Q: How does an antibody grip a patch of strands and loops crowded with both acidic and basic side chains? Burying those charges costs them their water, so they need partners in return. The target is a bacterial hotdog fold thioesterase: MIWFHKSVQVNDIQPLGKNTIGELIGLEFTEIGPDFLKGRMPVDHRTHQPYGLLHGGASCVLAETLGSVASALVIDQSKFICVGLEINANHIRGVREGFVTGTATPIHIGASTHVWDIRIQDERDKLVCISRLTVAILPKK

The starting antibody Fv is: VH: QVQLVQSGAEVKKPGASVKVSCKAFGYTFTDYTIHWVRQAPGQGLEWVGWIRPISGSTNYAQKFQGRVTMTRDTSISTAYMELSRLRSDDTAVYYCARARTSTGALDIWGQGTMVTVSS VL: DIQMTQSPSSVSASVGDRVTIACRASESVKDFLNWYQQRPGKAPQLLIYAANRLESGVPSRFSGSGSGTDFTLTINSLQPEDFATYYCQQQLSGHITFGGGTKLEIK

Predicted starting complex, target first:
């Protein structure tokens, strides 16, 4: 279990999406496991690029959100905050409809940095995007 | 071609343990969560828990906490479920099933392993 | 845990009939609801995922509907191979629970 609070459930974190870009695009968290966080977003007018394929930037929003929330769940939020530092992504497969699901898993959980691997897959589990997110861990002032 | 093949039937006495195996064929074993589901004779389906083969992380139904252990050996693409302190009401067919990563749907099921607990 | 209630527990019908099976969740499971068919002596098989999406190879006479707490499986024009037990199953946040099953029998 990598989370600071061992009893955290996915419905405890859904409110984090309220009044955010995630809400605007229909992003929702779907599962918290012992060492991973999943979320999904629709592939529709909210996430399309001009030619009707999933926008690569929307995939980056999903990846950034999953890795950042995962870092927040790992740290003692009474003492620390986390801030996204760097994201990279490779867009592997186009998707026109349905939904895509991202799974964030830890590469590194250090005192000052976290590195997350985020794999985004379509409804048939084909790889859509692979992303790495570096999160800085800072003392709370 | 994608399939899960389980070990054979077991007969056990109360208080014993049983370990059921589930071998994966035709796909990358570490890419998918494996669930265990049981069915007592004439009864419905009951979820026991899951294991993520890539990390070995597990999640058990509350009813089985402290009695079930799920493990895997990635070198032979095999998942295991061990149930201890067996009781007569543990008599059931035990299935393994693969979960689709995107939806969690159990899209491939093993043939089932009958475990009979009798004195 | 989220409780899943299926109704009816059994139903008798004839080939060609239309049958509906209900599934109710104790709290919202959104569209994280799957349907399985289990023929006697066989392992369950996935029929419908994400409430209303038909699994590959499943005949179009099967359909699912609903979201949140109330879901329905519909079988139009029953065939002899459709006499089986049907289970709903929720999968929200890794919690897995099954409905009690609905046995569909030939009249």
């Amino acid at each position: 279990m990598i989370w600071f609070h061992k009893s955290v459930q996915v419905n405890d974190i859904q409110p984090l999406g309220k009044n955010t870009i995630g809400e605007l695009i229909g992003l929702e968290f779907t599962e918290i496991g012992p060492d991973f966080l999943k979320g999904r977003m629709p592939v529709d007018h909210r996430t399309h690029q001009p030619y009707g394929l999933l926008h690569g930037g929307a995939s980056c929003v999903l990846a950034e959100t999953l890795g950042s929330v995962a870092s927040a769940l790992v740290i003692d939020q009474s003492k620390f905050i986390c801030v996204g530092l760097e994201i990279n992504a490779n867009h592997i497969r186009g998707v026109r409809e349905g939904f895509v699901t991202g799974t964030a898993t830890p590469i590194h959980i250090g005192a000052s940095t976290h590195v997350w691997d985020i794999r985004i897959q379509d409804e048939r589990d084909k790889l859509v995007c692979i992303s790495r997110l570096t999160v800085a861990i800072l003392p709370k002032k | 071609q994608v399939q899960l093949v389980q070990s054979g039937a077991e007969v056990k006495k109360p208080g014993a343990s049983v370990k059921v195996s589930c071998k994966a064929f035709g796909y990358t074993f570490t890419d998918y969560t494996i669930h265990w589901v049981r069915q007592a004779p004439g009864q419905g389906l009951e979820w026991v828990g899951w294991i993520r083969p890539i990390s070995g992380s597990t999640n058990y139904a509350q009813k089985f906490q402290g009695r079930v252990t799920m493990t895997r050996d990635t070198s032979i693409s095999t998942a295991y479920m061990e149930l201890s302190r067996l009781r007569s009401d543990d008599t059931a067919v035990y299935y393994c099933a693969r979960a689709r990563t995107s939806t969690g749907a159990l899209d491939i099921w093993g043939q089932g392993t009958m475990v009979t607990v009798s004195s | 845990d989220i409780q899943m209630t299926q109704s009816p527990s059994s139903v008798s019908a004839s080939v060609g009939d239309r049958v509906t099976i209900a599934c109710r969740a104790s709290e919202s499971v959104k569209d994280f609801l799957n349907w399985y068919q289990q023929r006697p002596g066989k392992a369950p098989q996935l029929l419908i995922y994400a409430a209303n999406r038909l699994e590959s190879g499943v005949p179009s006479r099967f359909s699912g509907s609903g979201s949140g707490t109330d879901f329905t499986l519909t079988i139009n024009s029953l065939q002899p191979e459709d006499f089986a037990t049907y289970y709903c199953q929720q999968q929200l946040s890794g919690h897995i629970t099954f409905g009690g099953g609905t046995k569909l029998e030939i009249k």

A: The prefixes H: and L: mark the binder's heavy and light chains, each numbered sequentially, and target residues have no prefix. Every structure and outcome here is a computed prediction, not an experimental measurement.

Q: H:T33, in CDR-H1, makes no lasting contact with the target. Suppose someone swaps in H:T33R. Is that an upgrade?

A: No, a large predicted downgrade, so the parent stays. The mutant cannot be placed reliably on the target, which leaves no contacts to explain why.

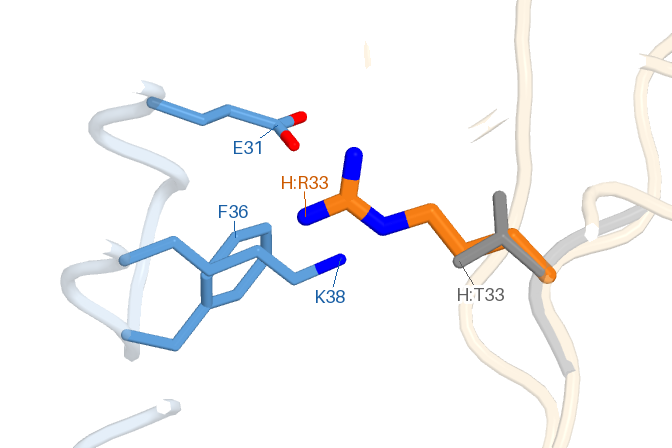
H:T33R laid onto the parent's pose, with the old side chain gray, the new one orange, and target residues E31, F36 and K38 blue. These views use one predicted model apiece and draw its polar contacts as dashes; the text counts only contacts that most of the models share.

Q: L:Q91, in CDR-L3, only grazes E31. Is L:Q91A harmful or helpful?

A: Helpful, by the prediction, and this becomes the parent. Alanine makes no steady contact. Elsewhere, H:T101 shifts its packing from Q121 to K38, while H:W50 stops resting on F36 and H:S57 on P34. A smaller side chain may let the interface settle differently.

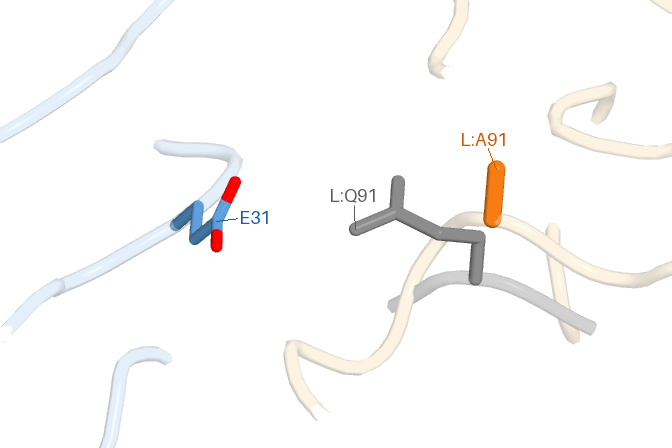
L:Q91A beside target residue E31.

Q: H:T101, in CDR-H3, hydrogen-bonds through its backbone to K38 and D125, while its side chain lies against K38 and bonds to D125. Is H:T101Y predicted to be the better binder?

A: No, predicted far worse, and it is dropped. No dependable binding arrangement emerges. The ring is probably too bulky where the backbone comes so close to the target.

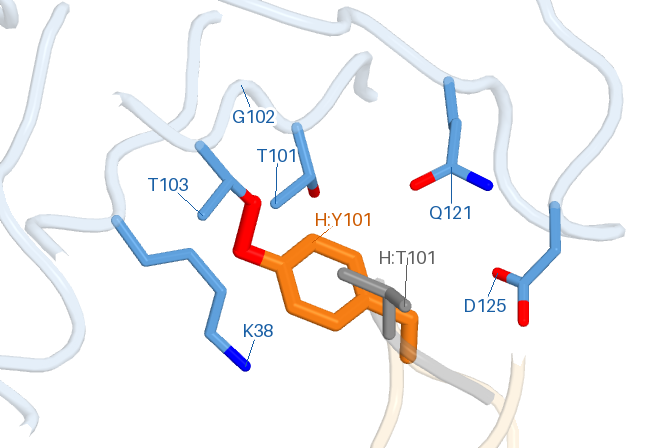
H:T101Y with target residues including K38, T103, Q121 and D125.

Q: Does H:T101V, at that same threonine, bind more tightly or more loosely than the parent?

A: Neither; it is expected to bind about as well, and threonine stays. Valine keeps both backbone bonds and leans on Q121 and D125 instead of K38, while H:R100 loses its packing against R124. Size seems to matter more here than the hydroxyl.

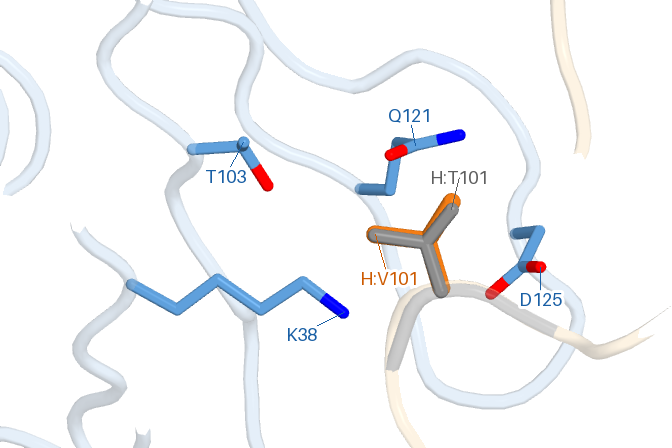
H:T101V with target residues K38, T103, Q121 and D125.

Q: L:I96, in CDR-L3, has no regular partner on the target. Would L:I96P be an upgrade?

A: No, more of a wash in the prediction, so it is not kept. Proline also stays off the target, though L:Y49 gains contact with E123. The loop seems to tolerate the stiffer residue.

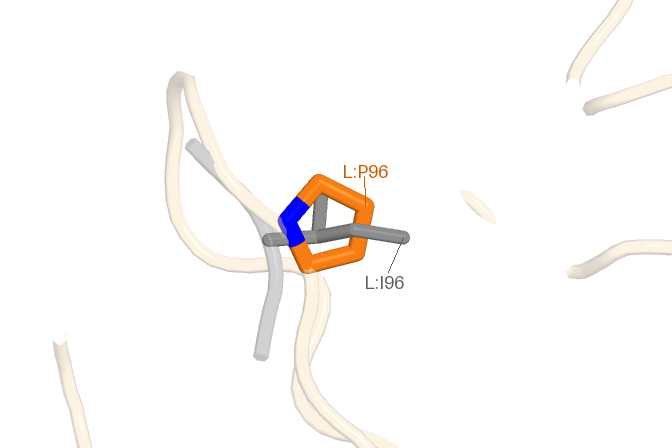
L:I96P, with no target residue close enough to draw.

Q: Its neighbour L:H95 also lacks a steady contact. Is L:H95F harmful or helpful?

A: The prediction says helpful, and it joins L:Q91A in the parent. Phenylalanine does not engage the target either, but H:S57 returns to P34 and L:Y49 meets E123. The benefit is presumably indirect, perhaps through the way CDR-L3 packs within the antibody.

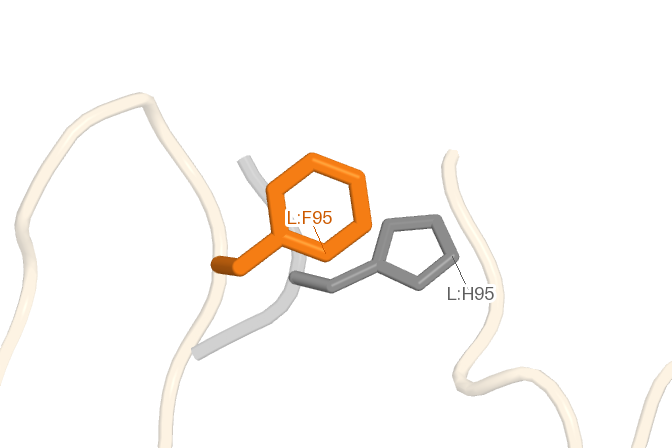
L:H95F, with no target residue within drawing range.

Q: L:K30, in CDR-L1, forms a salt bridge with E28. Is L:K30R predicted to be the better binder?

A: No, predicted worse, so lysine stays. Arginine keeps the bridge and adds hydrogen bonds to N11 and the backbone of F29, but H:S57 comes off P34. The larger group may shift the binder unfavorably, though the contacts do not settle that.

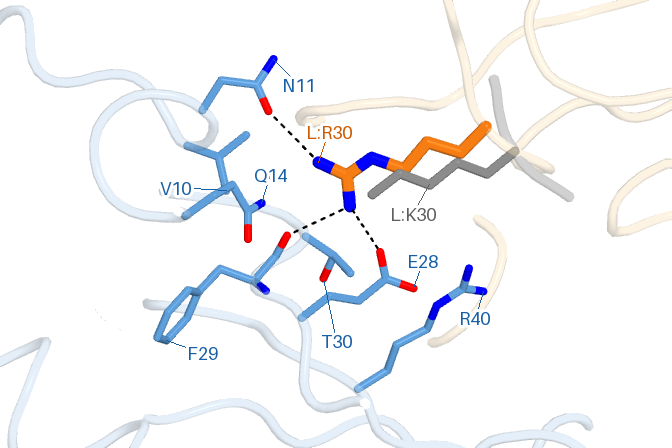
L:K30R with target residues including N11, E28 and F29.

Q: H:T33 still has no steady partner. On the present parent, does H:T33R make binding tighter or looser?

A: Tighter, as modelled, and it is carried forward. Arginine forms a salt bridge with E31, which apparently outweighs the nearby positive charge of K38. The same mutation fares far worse in the starting design, which lacks only L:Q91A and L:H95F. Those may help accommodate arginine, but their separate roles are untested.

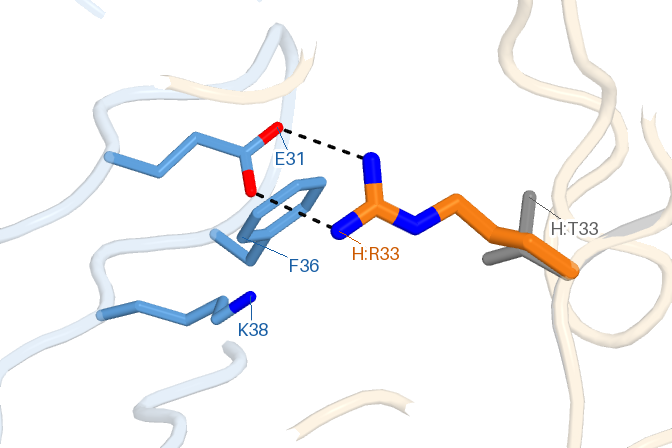
H:T33R with target residues E31, F36 and K38.

Q: H:S55, in CDR-H2, hydrogen-bonds to D35. Suppose someone swaps in H:S55E. Is that an upgrade?

A: No, a steep computed downgrade, and serine stays. Glutamate presses a negative charge against D35. H:S57 loses its bond to D35 and H:W50 loses both P34 and F36, although H:T101 gains a bond to D125. Repulsion probably pushes CDR-H2 away.

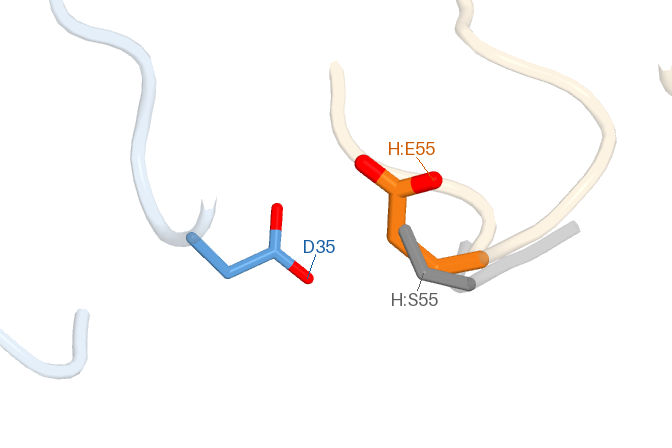
H:S55E beside target residue D35.

Q: L:S93, in CDR-L3, hydrogen-bonds to the backbone of T30. Is L:S93N harmful or helpful?

A: Neither, by the prediction, and the parent is unchanged. Asparagine gives up that bond and rests against V10, which may be an even trade.

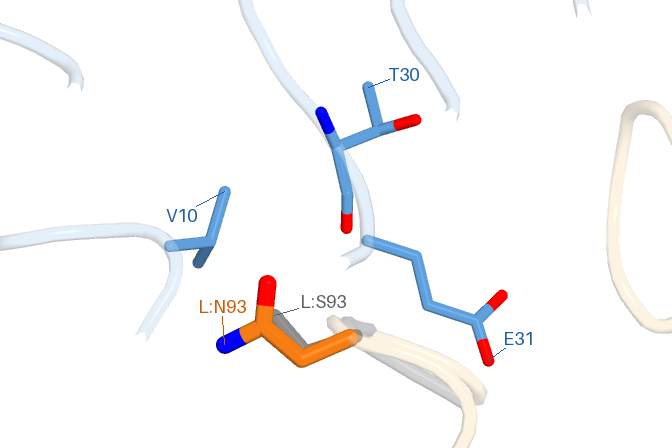
L:S93N with target residues V10, T30 and E31.

Q: L:R53, in CDR-L2, makes a salt bridge with E123. Is L:R53K predicted to be the better binder?

A: No, predicted comparable, so arginine stays. Lysine preserves the bridge and lies along E123, suggesting that either positive side chain serves.

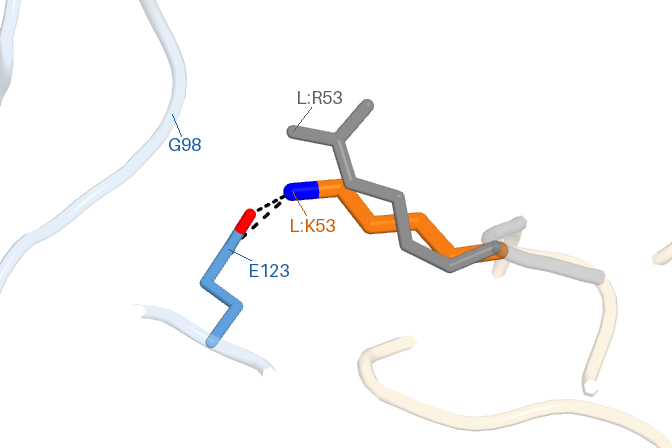
L:R53K with target residues G98 and E123.

Q: Next door, L:L54 hydrogen-bonds to R124 through its backbone. Does L:L54R bind more tightly or more loosely?

A: Neither; its modelled binding is about the same, and leucine stays. The backbone bond survives, and neither side chain engages the target, which likely explains the tolerance.

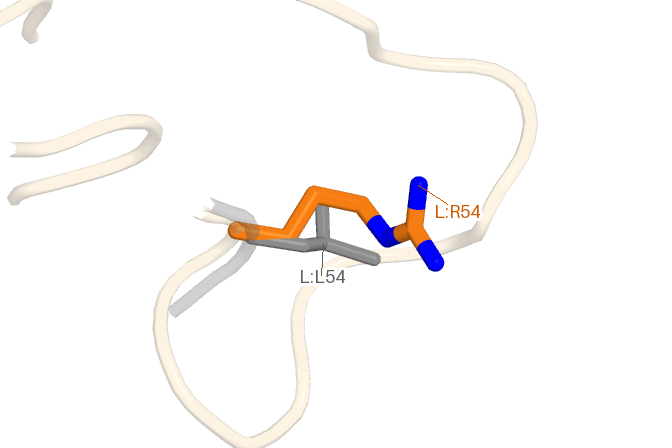
L:L54R, with no target residue near enough to show.

Q: Back at L:S93, with its bond to the T30 backbone, would L:S93T be an upgrade?

A: No, a predicted downgrade, and it is set aside. Threonine loses the bond and merely brushes E31. Asparagine loses that bond without a penalty, so the difference may lie in threonine's branched shape or its lack of a compensating contact with V10.

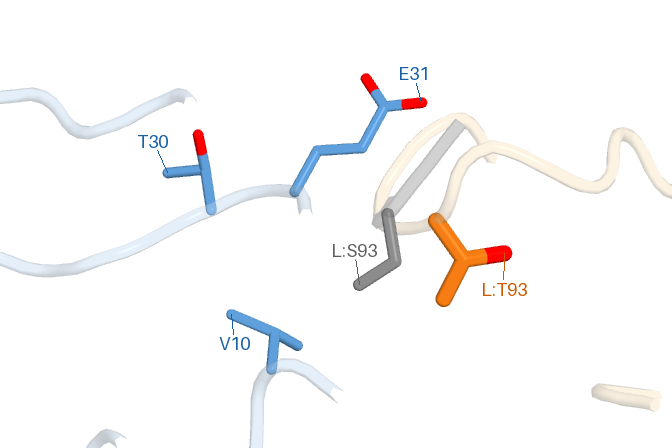
L:S93T with target residues V10, T30 and E31.

Q: H:R100, in CDR-H3, lies against D125 but close to the like charge of R124. Is H:R100Y harmful or helpful?

A: Neither, as computed, so arginine stays. Tyrosine removes the repulsion and rests on both R124 and D125. H:T101 gains a bond to D125, while H:S102 loses its packing against E123. The gains and losses may cancel.

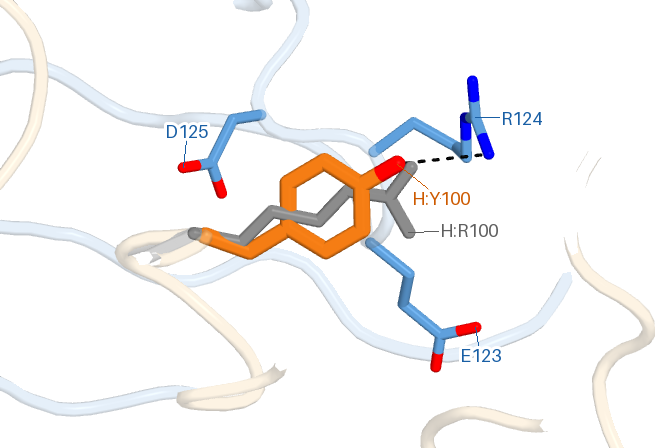
H:R100Y with target residues E123, R124 and D125.

Q: H:R33 bridges to E31 while sitting near K38. Is H:R33Y predicted to be the better binder?

A: No, predicted worse, and the parent stands. Tyrosine touches F36 and hydrogen-bonds to K38, and H:T101 gains a bond to D125. These apparently do not make up for the lost salt bridge.

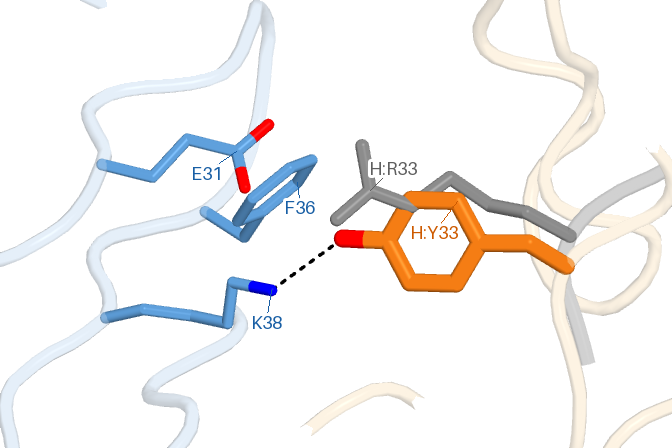
H:R33Y with target residues E31, F36 and K38.

Q: Returning to H:R100, against D125 and near R124, does H:R100N bind more tightly or more loosely?

A: Far more loosely, by the prediction, and it is not kept. No reliable placement emerges to show why. Since tyrosine is tolerated, losing the charge is an unlikely cause; asparagine may be too small to pack against this target loop.

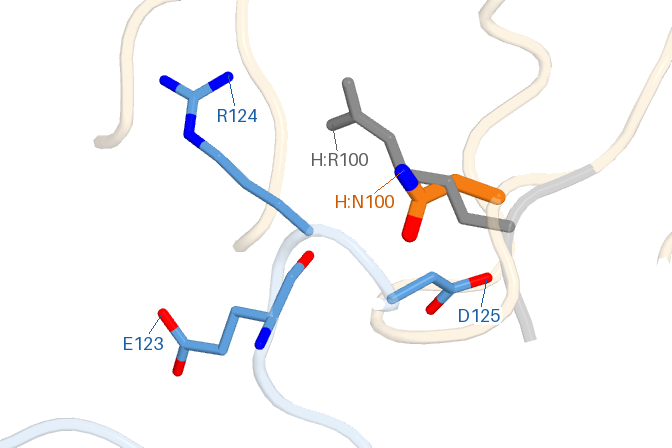
H:R100N laid onto the parent's pose, with target residues E123, R124 and D125.

Q: Which design comes out best overall?

A: The one carrying L:Q91A, L:H95F and H:T33R. It is predicted to bind far better than the start, with a confidently modelled interface. Its sequence is: VH: QVQLVQSGAEVKKPGASVKVSCKAFGYTFTDYRIHWVRQAPGQGLEWVGWIRPISGSTNYAQKFQGRVTMTRDTSISTAYMELSRLRSDDTAVYYCARARTSTGALDIWGQGTMVTVSS VL: DIQMTQSPSSVSASVGDRVTIACRASESVKDFLNWYQQRPGKAPQLLIYAANRLESGVPSRFSGSGSGTDFTLTINSLQPEDFATYYCQQALSGFITFGGGTKLEIK

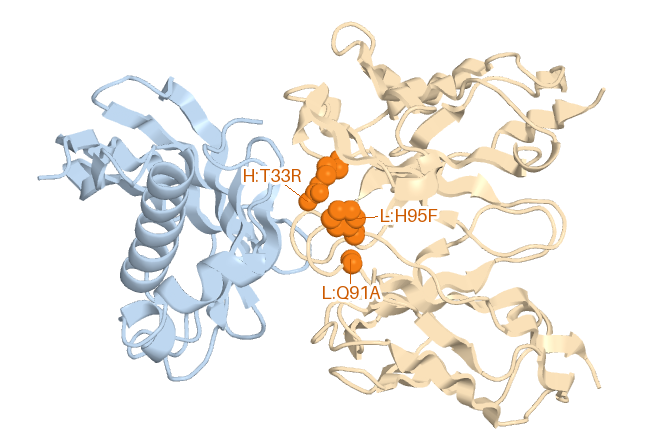
The whole final complex, with the target pale blue, the binder pale orange, and side chains that differ from the start as orange spheres.

Q: What does this target want from a binder?

A: The predictions favor opposite charges placed across the site. H:R33 meets E31, H:R52 meets D35, L:K30 meets E28 and L:R53 meets E123, while L:D31 and L:E55 answer R40 and R124. Lysine is preferred at L:30, whereas either lysine or arginine serves at L:53. Aromatic packing comes from H:W50 on P34 and F36, and from L:F32 on T30 and R40. No mutant tests those two aromatics, H:R52, L:D31 or L:E55.

In the heavy chain, they favor a large side chain at H:100, arginine or tyrosine, and a compact one at H:101, threonine or valine, that preserves the backbone bonds to K38 and D125. A small, neutral hydrogen-bond donor suits H:55. In CDR-L3 they favor alanine at L:91 and phenylalanine at L:95, although neither steadily touches the target, and the predicted benefit of H:R33 appears in that background. Serine or asparagine fits L:93.

They argue against an acid facing D35, a bulky ring at H:101, a short side chain like asparagine at H:100, threonine at L:93, and trading the E31 salt bridge for aromatic contact.